The target is a 119-residue protein of the immunity 22 family from Cellulophaga lytica. Its binding site is built mostly from loops and helices, with many acidic side chains set among a few hydrophobic ones.

Target sequence: MSNIHLWIGNVNSSENEYDEYFDQDDEICGFCIDTGEEEYDEDFIGAIPKYEKLLDVKDILEDTILSKEEYQKVISICEQKGLNKVNATFYYSDTELKPDIRKMYNGLHYIGLFKSEMA

The starting design is a three-helix minibinder of 84 residues: NKKELRKKIRKKILKLRAKLRKYRKEIKEKGSEAYEKFRKIFFEAISVFRKAGLNAENPEQIEKAFEFASELFDELFEELLKEQ

Modelled complex:
């Protein structure tokens, strides 16, 4: 029964720039900078390539392991944030992390912590 | 080193996710039941690959695990297309 932190958004970065955010090389990665951690556990990350075009939120959620019962809640939160059409998402399974709801991560909005269907 | 191997695993997972997107359109045309089966199997295969990758001692073992997972996805996709 793992939970995932979920981010969703509409970003204009190139696919390479978007993906490089997660790269843990000799330099501290973008995700580590934004979380304030020295590293993240790559076993917990659901890093997903961005789309070129915009999708409905329910369609991009199909790239995630989000539990189906959480879909409507996530869609409603996205609507409240003005996120009806989106092109990117990622998730992270570490429930000890405390994302800042006011902060953008790789240009995405933090949506919350939700049940997942899989580990 | 361990960080480099895990980064390689993540990059390979990105390629497997691209296969899901590539096949999604055609599988959805077969119906939502076939699509949900394909999607669930895909995420299980990702989990198997990640576990195998975590036990890898070198990049070659990660490559072999990736090729196995990639071939299984191709075979599953072809089998689902033949169901008519």
């Amino acid at each position: 029964m793992s939970n995932i932190h979920l981010w969703i958004g509409n970003v204009n970065s190139s696919e390479n720039e978007y993906d490089e955010y997660f790269d843990q090389d000799d330099e501290i990665c973008g995700f580590c900078i934004d979380t304030g951690e020295e590293e993240y556990d790559e076993d917990f990350i659901g890093a997903i390539p961005k789309y070129e075009k915009l999708l409905d939120v329910k369609d991009i959620l199909e790239d995630t392991i989000l539990s189906k019962e959480e879909y409507q809640k996530v869609i409603s939160i996205c609507e409240q944030k003005g996120l009806n059409k989106v092109n990117a998402t990622f998730y992270y399974s570490d429930t000890e992390l405390k994302p800042d709801i006011r902060k953008m991560y790789n240009g995405l909005h933090y949506i919350g912590l939700f049940k997942s269907e899989m580990a | 080193n361990k960080k480099e191997l895990r980064k390689k695993i993540r990059k390979k997972i990105l390629k497997l996710r691209a296969k899901l997107r590539k096949y999604r359109k055609e599988i959805k045309e077969k119906g939502s039941e076939a699509y949900e089966k394909f999607r669930k199997i895909f995420f299980e295969a990702i989990s198997v690959f990640r576990k195998a990758g975590l036990n890898a001692e070198n990049p070659e073992q990660i490559e072999k695990a990736f090729e196995f997972a990639s071939e299984l996805f191709d075979e599953l996709f072809e089998e689902l297309l033949k169901e008519q």

The binder's first helix lays lysines and arginines against target Asp19, Asp23, Asp25, Glu62 and Asp63, and crosses the target loop bearing Ile48, Pro49 and Tyr51. Its second helix reaches target Asp43, Glu62, Ile65 and Met118. Each round mutates the best binder so far, called the template. All structures and binding outcomes here come from computation, not measurement.

In round 1, the binder with Phe66Tyr is predicted to be comparable to the template. Position 66 lies on helix 3, and neither ring keeps steady contact with the target, so the added hydroxyl gains no partner there. Binder Arg50 loses contacts with target Glu42 and Asp43 at no evident cost. The mutation is not kept.

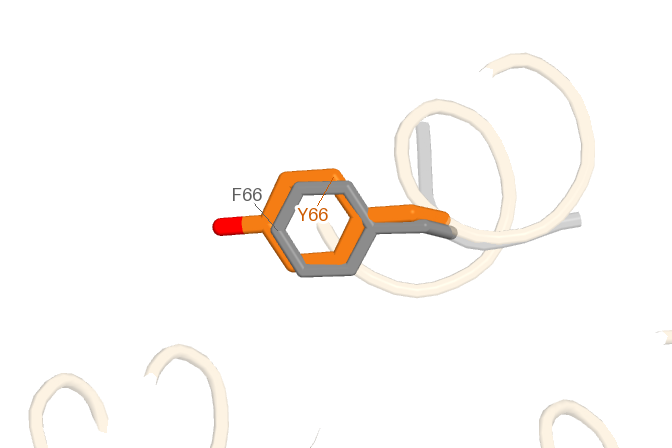
Phe66Tyr, with the old side chain in gray and the new in orange; target residues, blue in close-ups, are too distant to appear here. The close-ups each come from a single predicted structure, whose polar contacts are dashed; some don't hold up in repeat predictions, and the text doesn't count them.

For the Ala18Arg variant of round 2, the predicted affinity improves. Alanine at this helix 1 position has no steady partner, whereas arginine forms a salt bridge with target Glu15 and rests against target Pro49. A long side chain with a positive tip appears to suit a spot where an acid lies near a nonpolar ring. Binder Arg10 also gains a hydrogen bond to the backbone of target Phe22. This variant becomes the template.

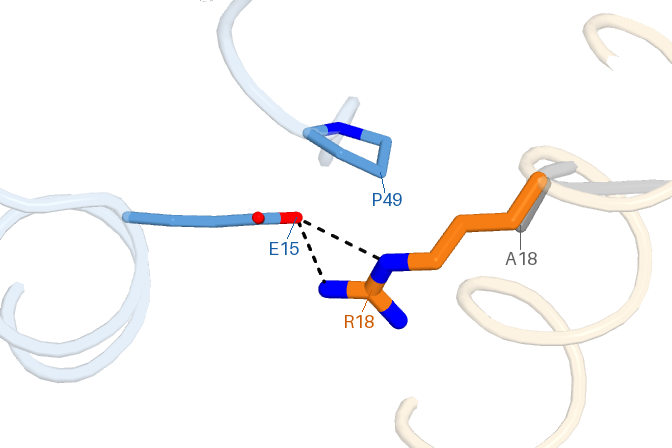
Ala18Arg beside target Glu15 and Pro49.

In round 3, Arg21Met, Arg24Asn and Arg39Tyr together greatly weaken predicted binding. In the template, Arg21 and Arg24 of helix 1 each hydrogen-bond to target Tyr51 and pair with target Asp63, while Arg39 of helix 2 bonds to the target backbone at Glu62 and Thr64. The variant cannot be placed reliably on the target. Removing three positive hydrogen-bond donors from an acidic interface is a likely cause, though their shares cannot be separated.

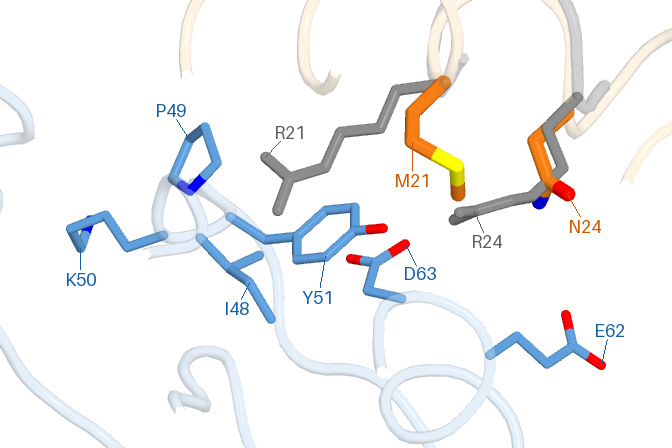
Arg21Met and Arg24Asn, laid onto the template's pose near target Pro49, Tyr51, Glu62 and Asp63.

The variant of round 4, with Arg6Trp, Arg18Thr and Arg39Glu, seems in the model to bind far less strongly than the template. No dependable binding geometry emerges. The mutations remove the arginines that pair with target Asp43 and Glu15, and put a carboxylate where binder Arg39 meets target Glu62. Lost salt bridges and added repulsion may both contribute, and the nearby target Lys68 evidently offers no rescue.

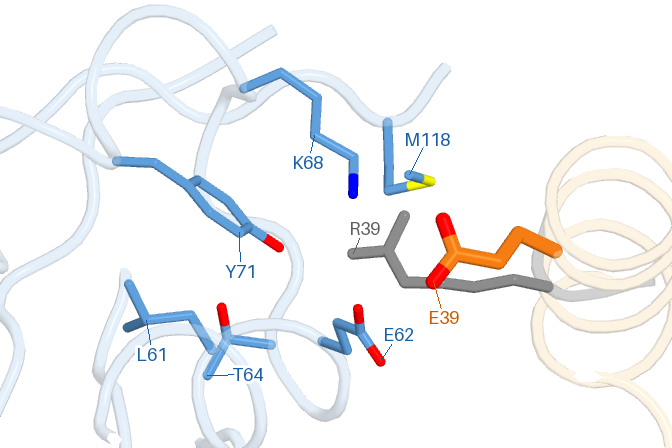
Arg39Glu, superimposed on the template's pose near target Glu62, Thr64 and Lys68.

In round 5, the binder with Ile13Lys is a weaker predicted hit than the template. Isoleucine at this helix 1 position has no lasting target contact, and lysine only grazes target Glu42 and Ile45. Elsewhere, binder Lys28 and Arg50 gain salt bridges while Arg10 loses its bond to the backbone of target Phe22. These mixed changes do not clearly explain the decline.

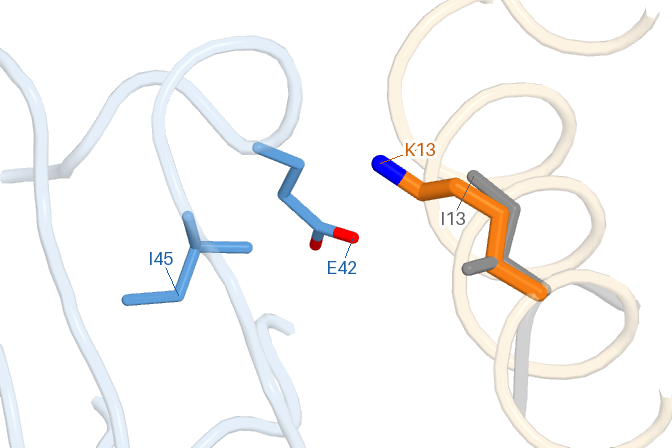
Ile13Lys with target Glu42 and Ile45.

For the round 6 combination of Lys11Leu, Arg18Ala and Phe43Leu, the computed affinity declines steeply. Helix 1 gives up the side chains that pair with target Asp23 and Glu15, and helix 2 loses the ring lying against target Ile65 and Met118. The variant's position on the target is uncertain, so its new contacts are unknown. Lost charge pairing is plausible, but no one mutation can be blamed.

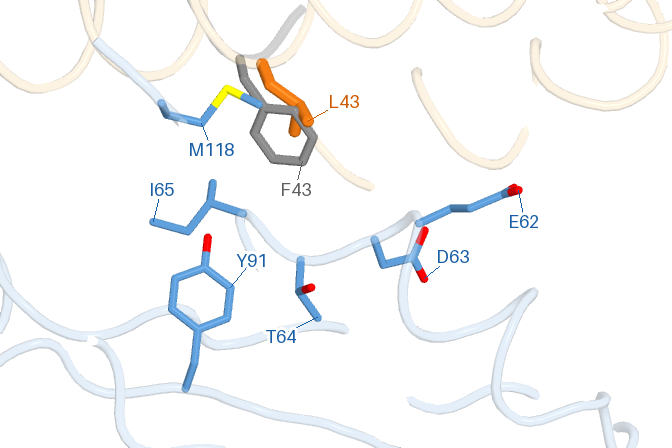
Phe43Leu, laid onto the template's pose near target Ile65, Tyr91 and Met118.

In round 7, Arg17Phe with Leu54Ile improves predicted binding. Arg17 of helix 1 hydrogen-bonds to target Tyr91 and to the target backbone at Ala47 and Asp63. Phenylalanine forfeits those bonds, but keeps the contact with target Ile48 and Pro49 and also leans on Asp63. A ring may cover this largely nonpolar patch without the cost of burying a charge. On helix 2, Ile54 touches target Asp43 as leucine did. Neither mutation is tested alone, and both enter the template.

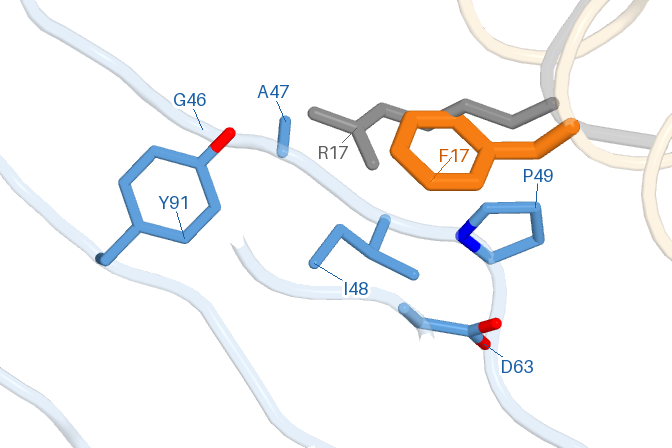
Arg17Phe with target Gly46, Ala47, Ile48, Pro49, Asp63 and Tyr91.

The variant of round 8, carrying Arg6Lys, Phe42Gln and Phe43Leu, appears by prediction to bind more strongly than the template. Binder Lys6 keeps arginine's contact with target Glu42 and adds a salt bridge to target Asp43. On helix 2, Gln42 hydrogen-bonds to the backbone of target Glu62, where phenylalanine had no steady partner. Binder Leu43 stays on target Ile65, exchanging the ring's contacts with Asp63 and Thr64 for one with Glu117.

The new polar bonds may explain the gain, although the credit belongs to the set. Phe43Leu also featured in round 6, so it is tolerated in at least some company. All three mutations are carried forward.

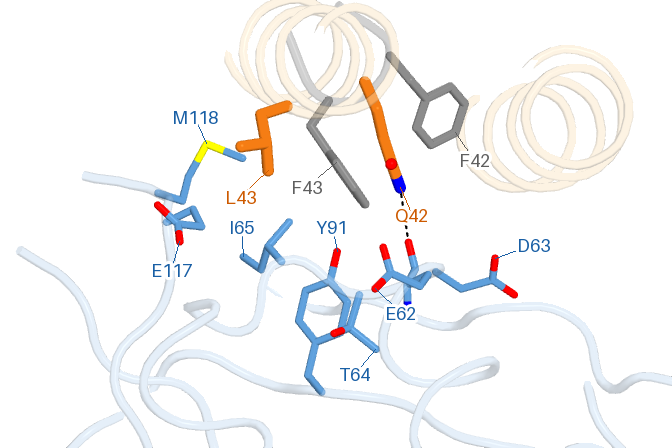
Phe42Gln and Phe43Leu near target Glu62, Ile65 and Glu117.

In round 9, the binder with Ile9Thr and Ile46Leu is modelled as weaker than the template. Position 9 on helix 1 has no steady contact in either form. Ile46 of helix 2 nestles against target Ile65 and Met118, and leucine loses both. The two side chains differ only in branching, which suggests that shape matters at this hydrophobic patch, though the threonine may also contribute.

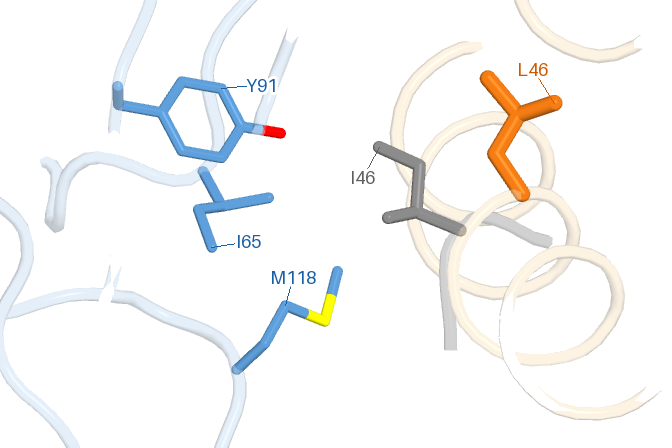
Ile46Leu with target Ile65, Tyr91 and Met118.

For the Asn55Ala variant of round 10, the predicted affinity falls sharply. Neither residue at this helix 2 position steadily touches the target, so direct contacts do not explain the loss. On helix 1, Arg10 and Lys11 lose their salt bridges to target Asp19 while Arg18 gains one. Asparagine often stabilizes helix ends, and an effect on the binder's own shape is possible.

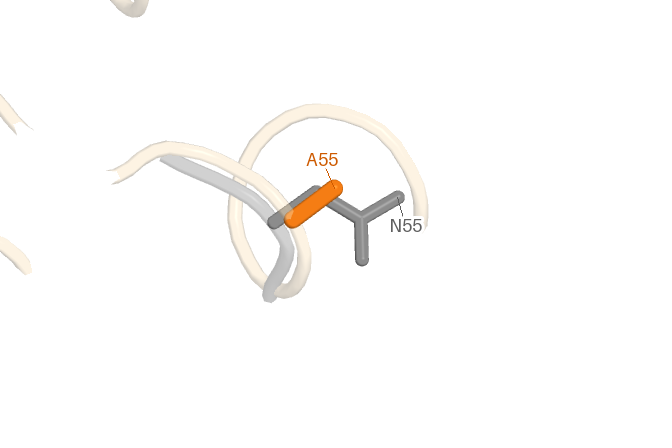
Asn55Ala, with no target residue near enough to draw.

In round 11, Ile13Lys, Leu14Val and Glu78Asn together have no appreciable effect on predicted binding. Unlike isoleucine, binder Lys13 hydrogen-bonds to the target backbone at Glu42, Asp43 and Ile45. Its neighbor Val14 preserves leucine's contact with target Pro49, and position 78 on helix 3 stays out of the interface. The new bonds may only repay the cost of taking lysine out of water. The template is unchanged.

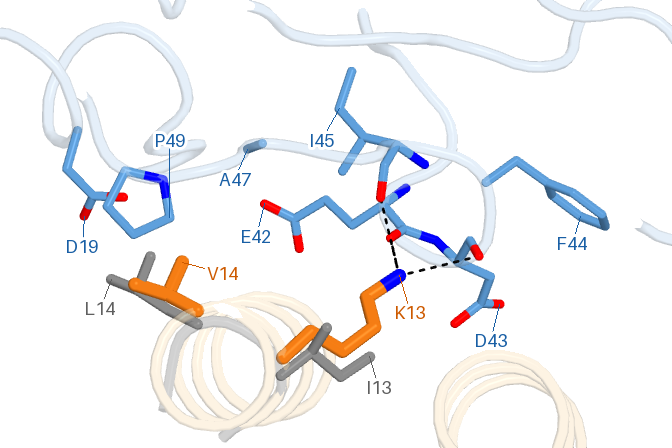
Ile13Lys and Leu14Val near target Glu42, Asp43, Ile45 and Pro49.

The round 12 variant, with Arg18His and Arg39Tyr, is expected to bind much less strongly than the template. Histidine reduces the salt bridge with target Glu15 to a hydrogen bond. Tyrosine lies against target Glu62 and Lys68 but lacks arginine's bond to the Glu62 backbone, and binder Lys6 also loses target Asp43. Both replacements are largely neutral, which again suggests a need for positive charge without showing which position matters more.

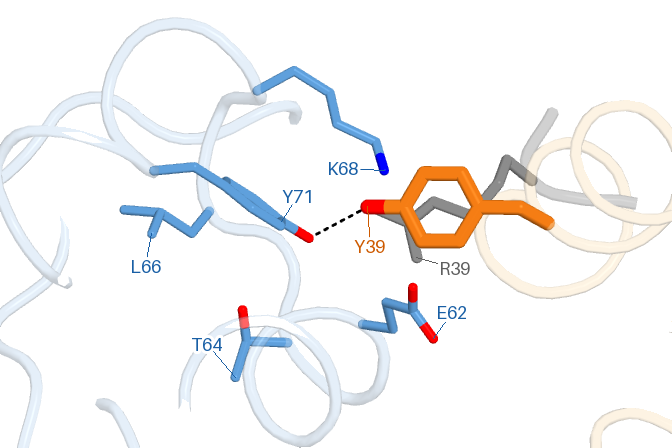
Arg39Tyr near target Glu62, Thr64 and Lys68.

In round 13, the binder with Ile13Lys alone is a comparable hit to the template by prediction. Lysine adds a hydrogen bond to the backbone of target Glu42, and binder Arg39 gains bonds to the target backbone at Thr64 and Leu66. The same mutation was harmful in round 5, so its effect seems to depend on the surrounding design. It is not adopted.

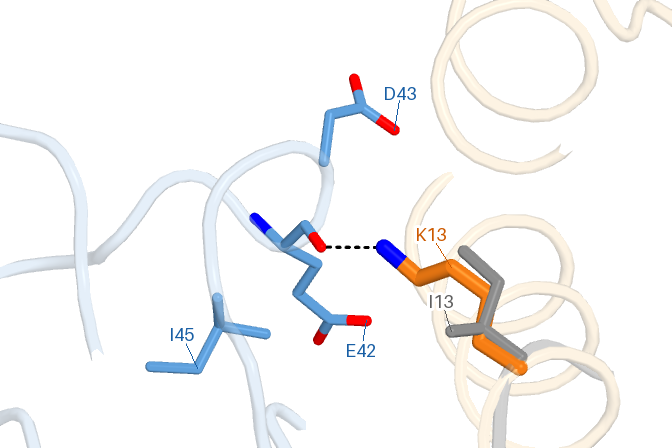
Ile13Lys with target Glu42, Asp43 and Ile45.

For the Leu20Ile variant of round 14, the modelled affinity declines greatly. Position 20 on helix 1 has no steady target contact before or after. Binder Lys7 loses contacts with target Asp23 and Glu42, and Phe17 leaves target Ala47, while other contacts form. This hardly accounts for so large a loss. A side chain branched closer to the backbone may disturb the helix or its fit within the binder.

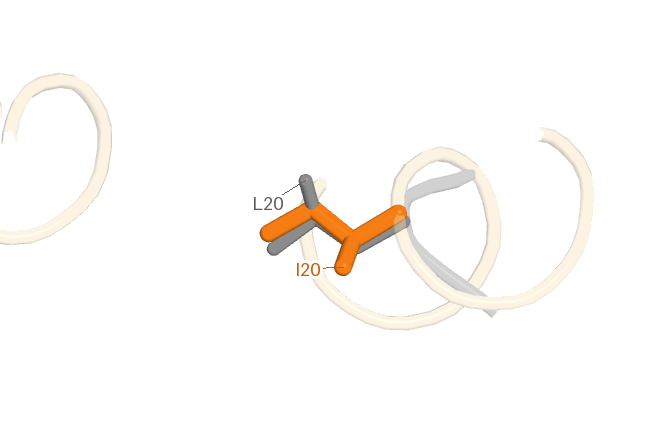
Leu20Ile, with no target residue within drawing distance.

In round 15, Ile9Thr with Lys15Glu leaves predicted binding about the same. Neither original helix 1 residue holds the target; the threonine just brushes target Asp43, and the glutamate finds no steady partner. A charge reversal thus seems tolerable at a lysine outside the interface. The result also points toward Ile46Leu as the likelier cause of the loss in round 9. Neither mutation is kept.

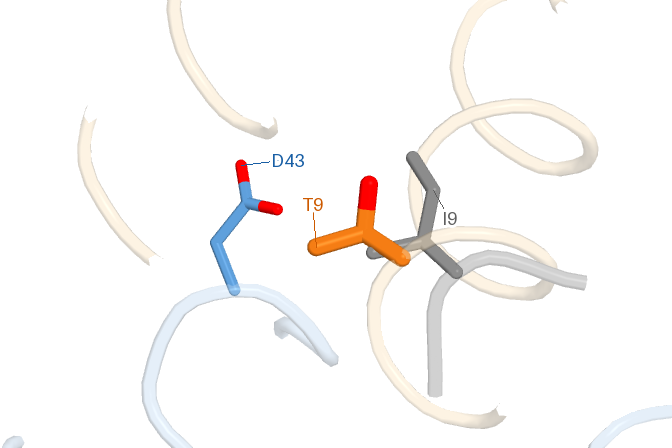
Ile9Thr beside target Asp43.

The variant of round 16, with Lys28Ala and Arg50Trp, seems by computation to bind far less strongly than the template. Lys28 of helix 1 pairs with target Asp59, while Arg50 of helix 2 bonds to the backbone of target Asp43 and lies against Phe44. With both replaced, the model finds no trustworthy arrangement of the complex. Alanine cannot make the salt bridge and bulky tryptophan may fit the acidic loop poorly; either or both could be responsible.

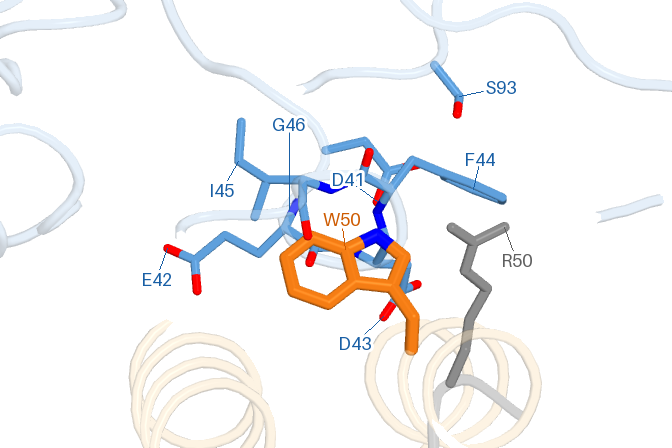
Arg50Trp, superimposed on the template's pose near target Glu42, Asp43 and Phe44.

In round 17, the binder with Arg18Lys is predicted to be on a par with the template. Lysine preserves the salt bridge to target Glu15 and also touches target Pro49. Together with the gain over alanine in round 2, this suggests that the position needs reach and positive charge, which either residue supplies. Arginine stays.

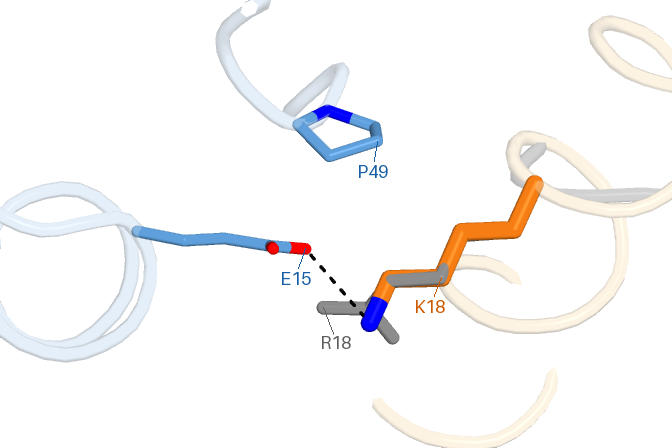
Arg18Lys with target Glu15 and Pro49.

For the Gln42Ala and Leu43Trp variant of round 18, the predicted affinity drops steeply. Alanine loses the hydrogen bond to the backbone of target Glu62. Tryptophan keeps target Ile65 but trades Glu117 for Asp63 and Thr64, the contacts phenylalanine once made. The lost bond, the added bulk or both may unsettle the interface, where binder Arg10 also switches from target Asp19 to Glu42.

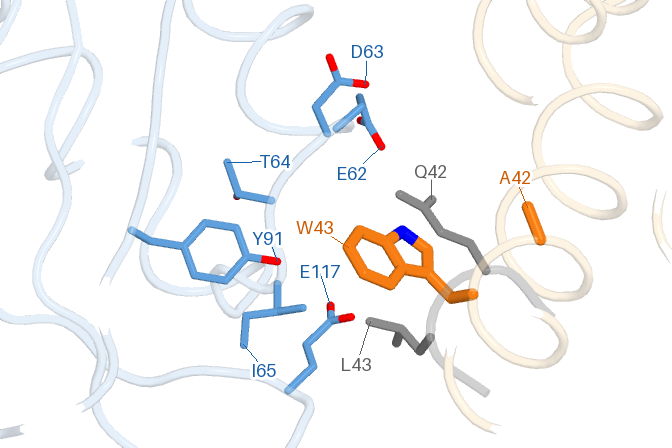
Gln42Ala and Leu43Trp near target Glu62, Asp63, Thr64, Ile65 and Glu117.

The best design is therefore the template from round 8, which carries Arg6Lys, Arg17Phe, Ala18Arg, Phe42Gln, Phe43Leu and Leu54Ile. It is predicted to bind far better than the starting design, and its interface is modelled with confidence.

Final sequence: NKKELKKKIRKKILKLFRKLRKYRKEIKEKGSEAYEKFRKIQLEAISVFRKAGINAENPEQIEKAFEFASELFDELFEELLKEQ

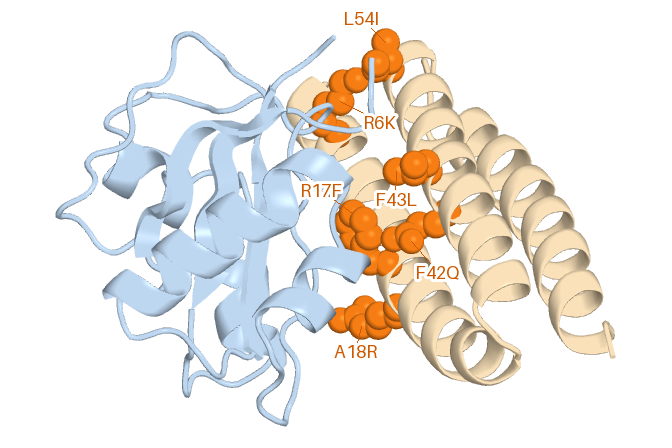
The whole final complex, with the target in pale blue, the binder in pale orange and the side chains that differ from the start as orange spheres.

The predictions favor a binder that meets this target's acids with long, positive side chains. On helix 1, positions 6, 7, 10 and 11 serve target Asp43, Asp25, Asp19 and Asp23, and arginine or lysine at 18 serves target Glu15. Binder Arg21 and Arg24 hold target Tyr51 and Asp63, and Lys28 reaches target Asp59. On helix 2, the favored Arg39, Gln42 and Arg50 hydrogen-bond to the target's backbone. Among these polar contacts belong fitted hydrophobic residues: phenylalanine at 17 over target Ile48 and Pro49, and leucine at 43 and isoleucine at 46 against target Ile65. Most of these preferences rest on modelled contacts and grouped mutations.

The predictions disfavor stripping several engaged positive residues at once, and every combination that replaces binder Arg39 fares much worse. They also favor leaving binder Leu20 and Asn55 alone, although neither steadily touches the target, and they give no reward for an extra lysine at position 13.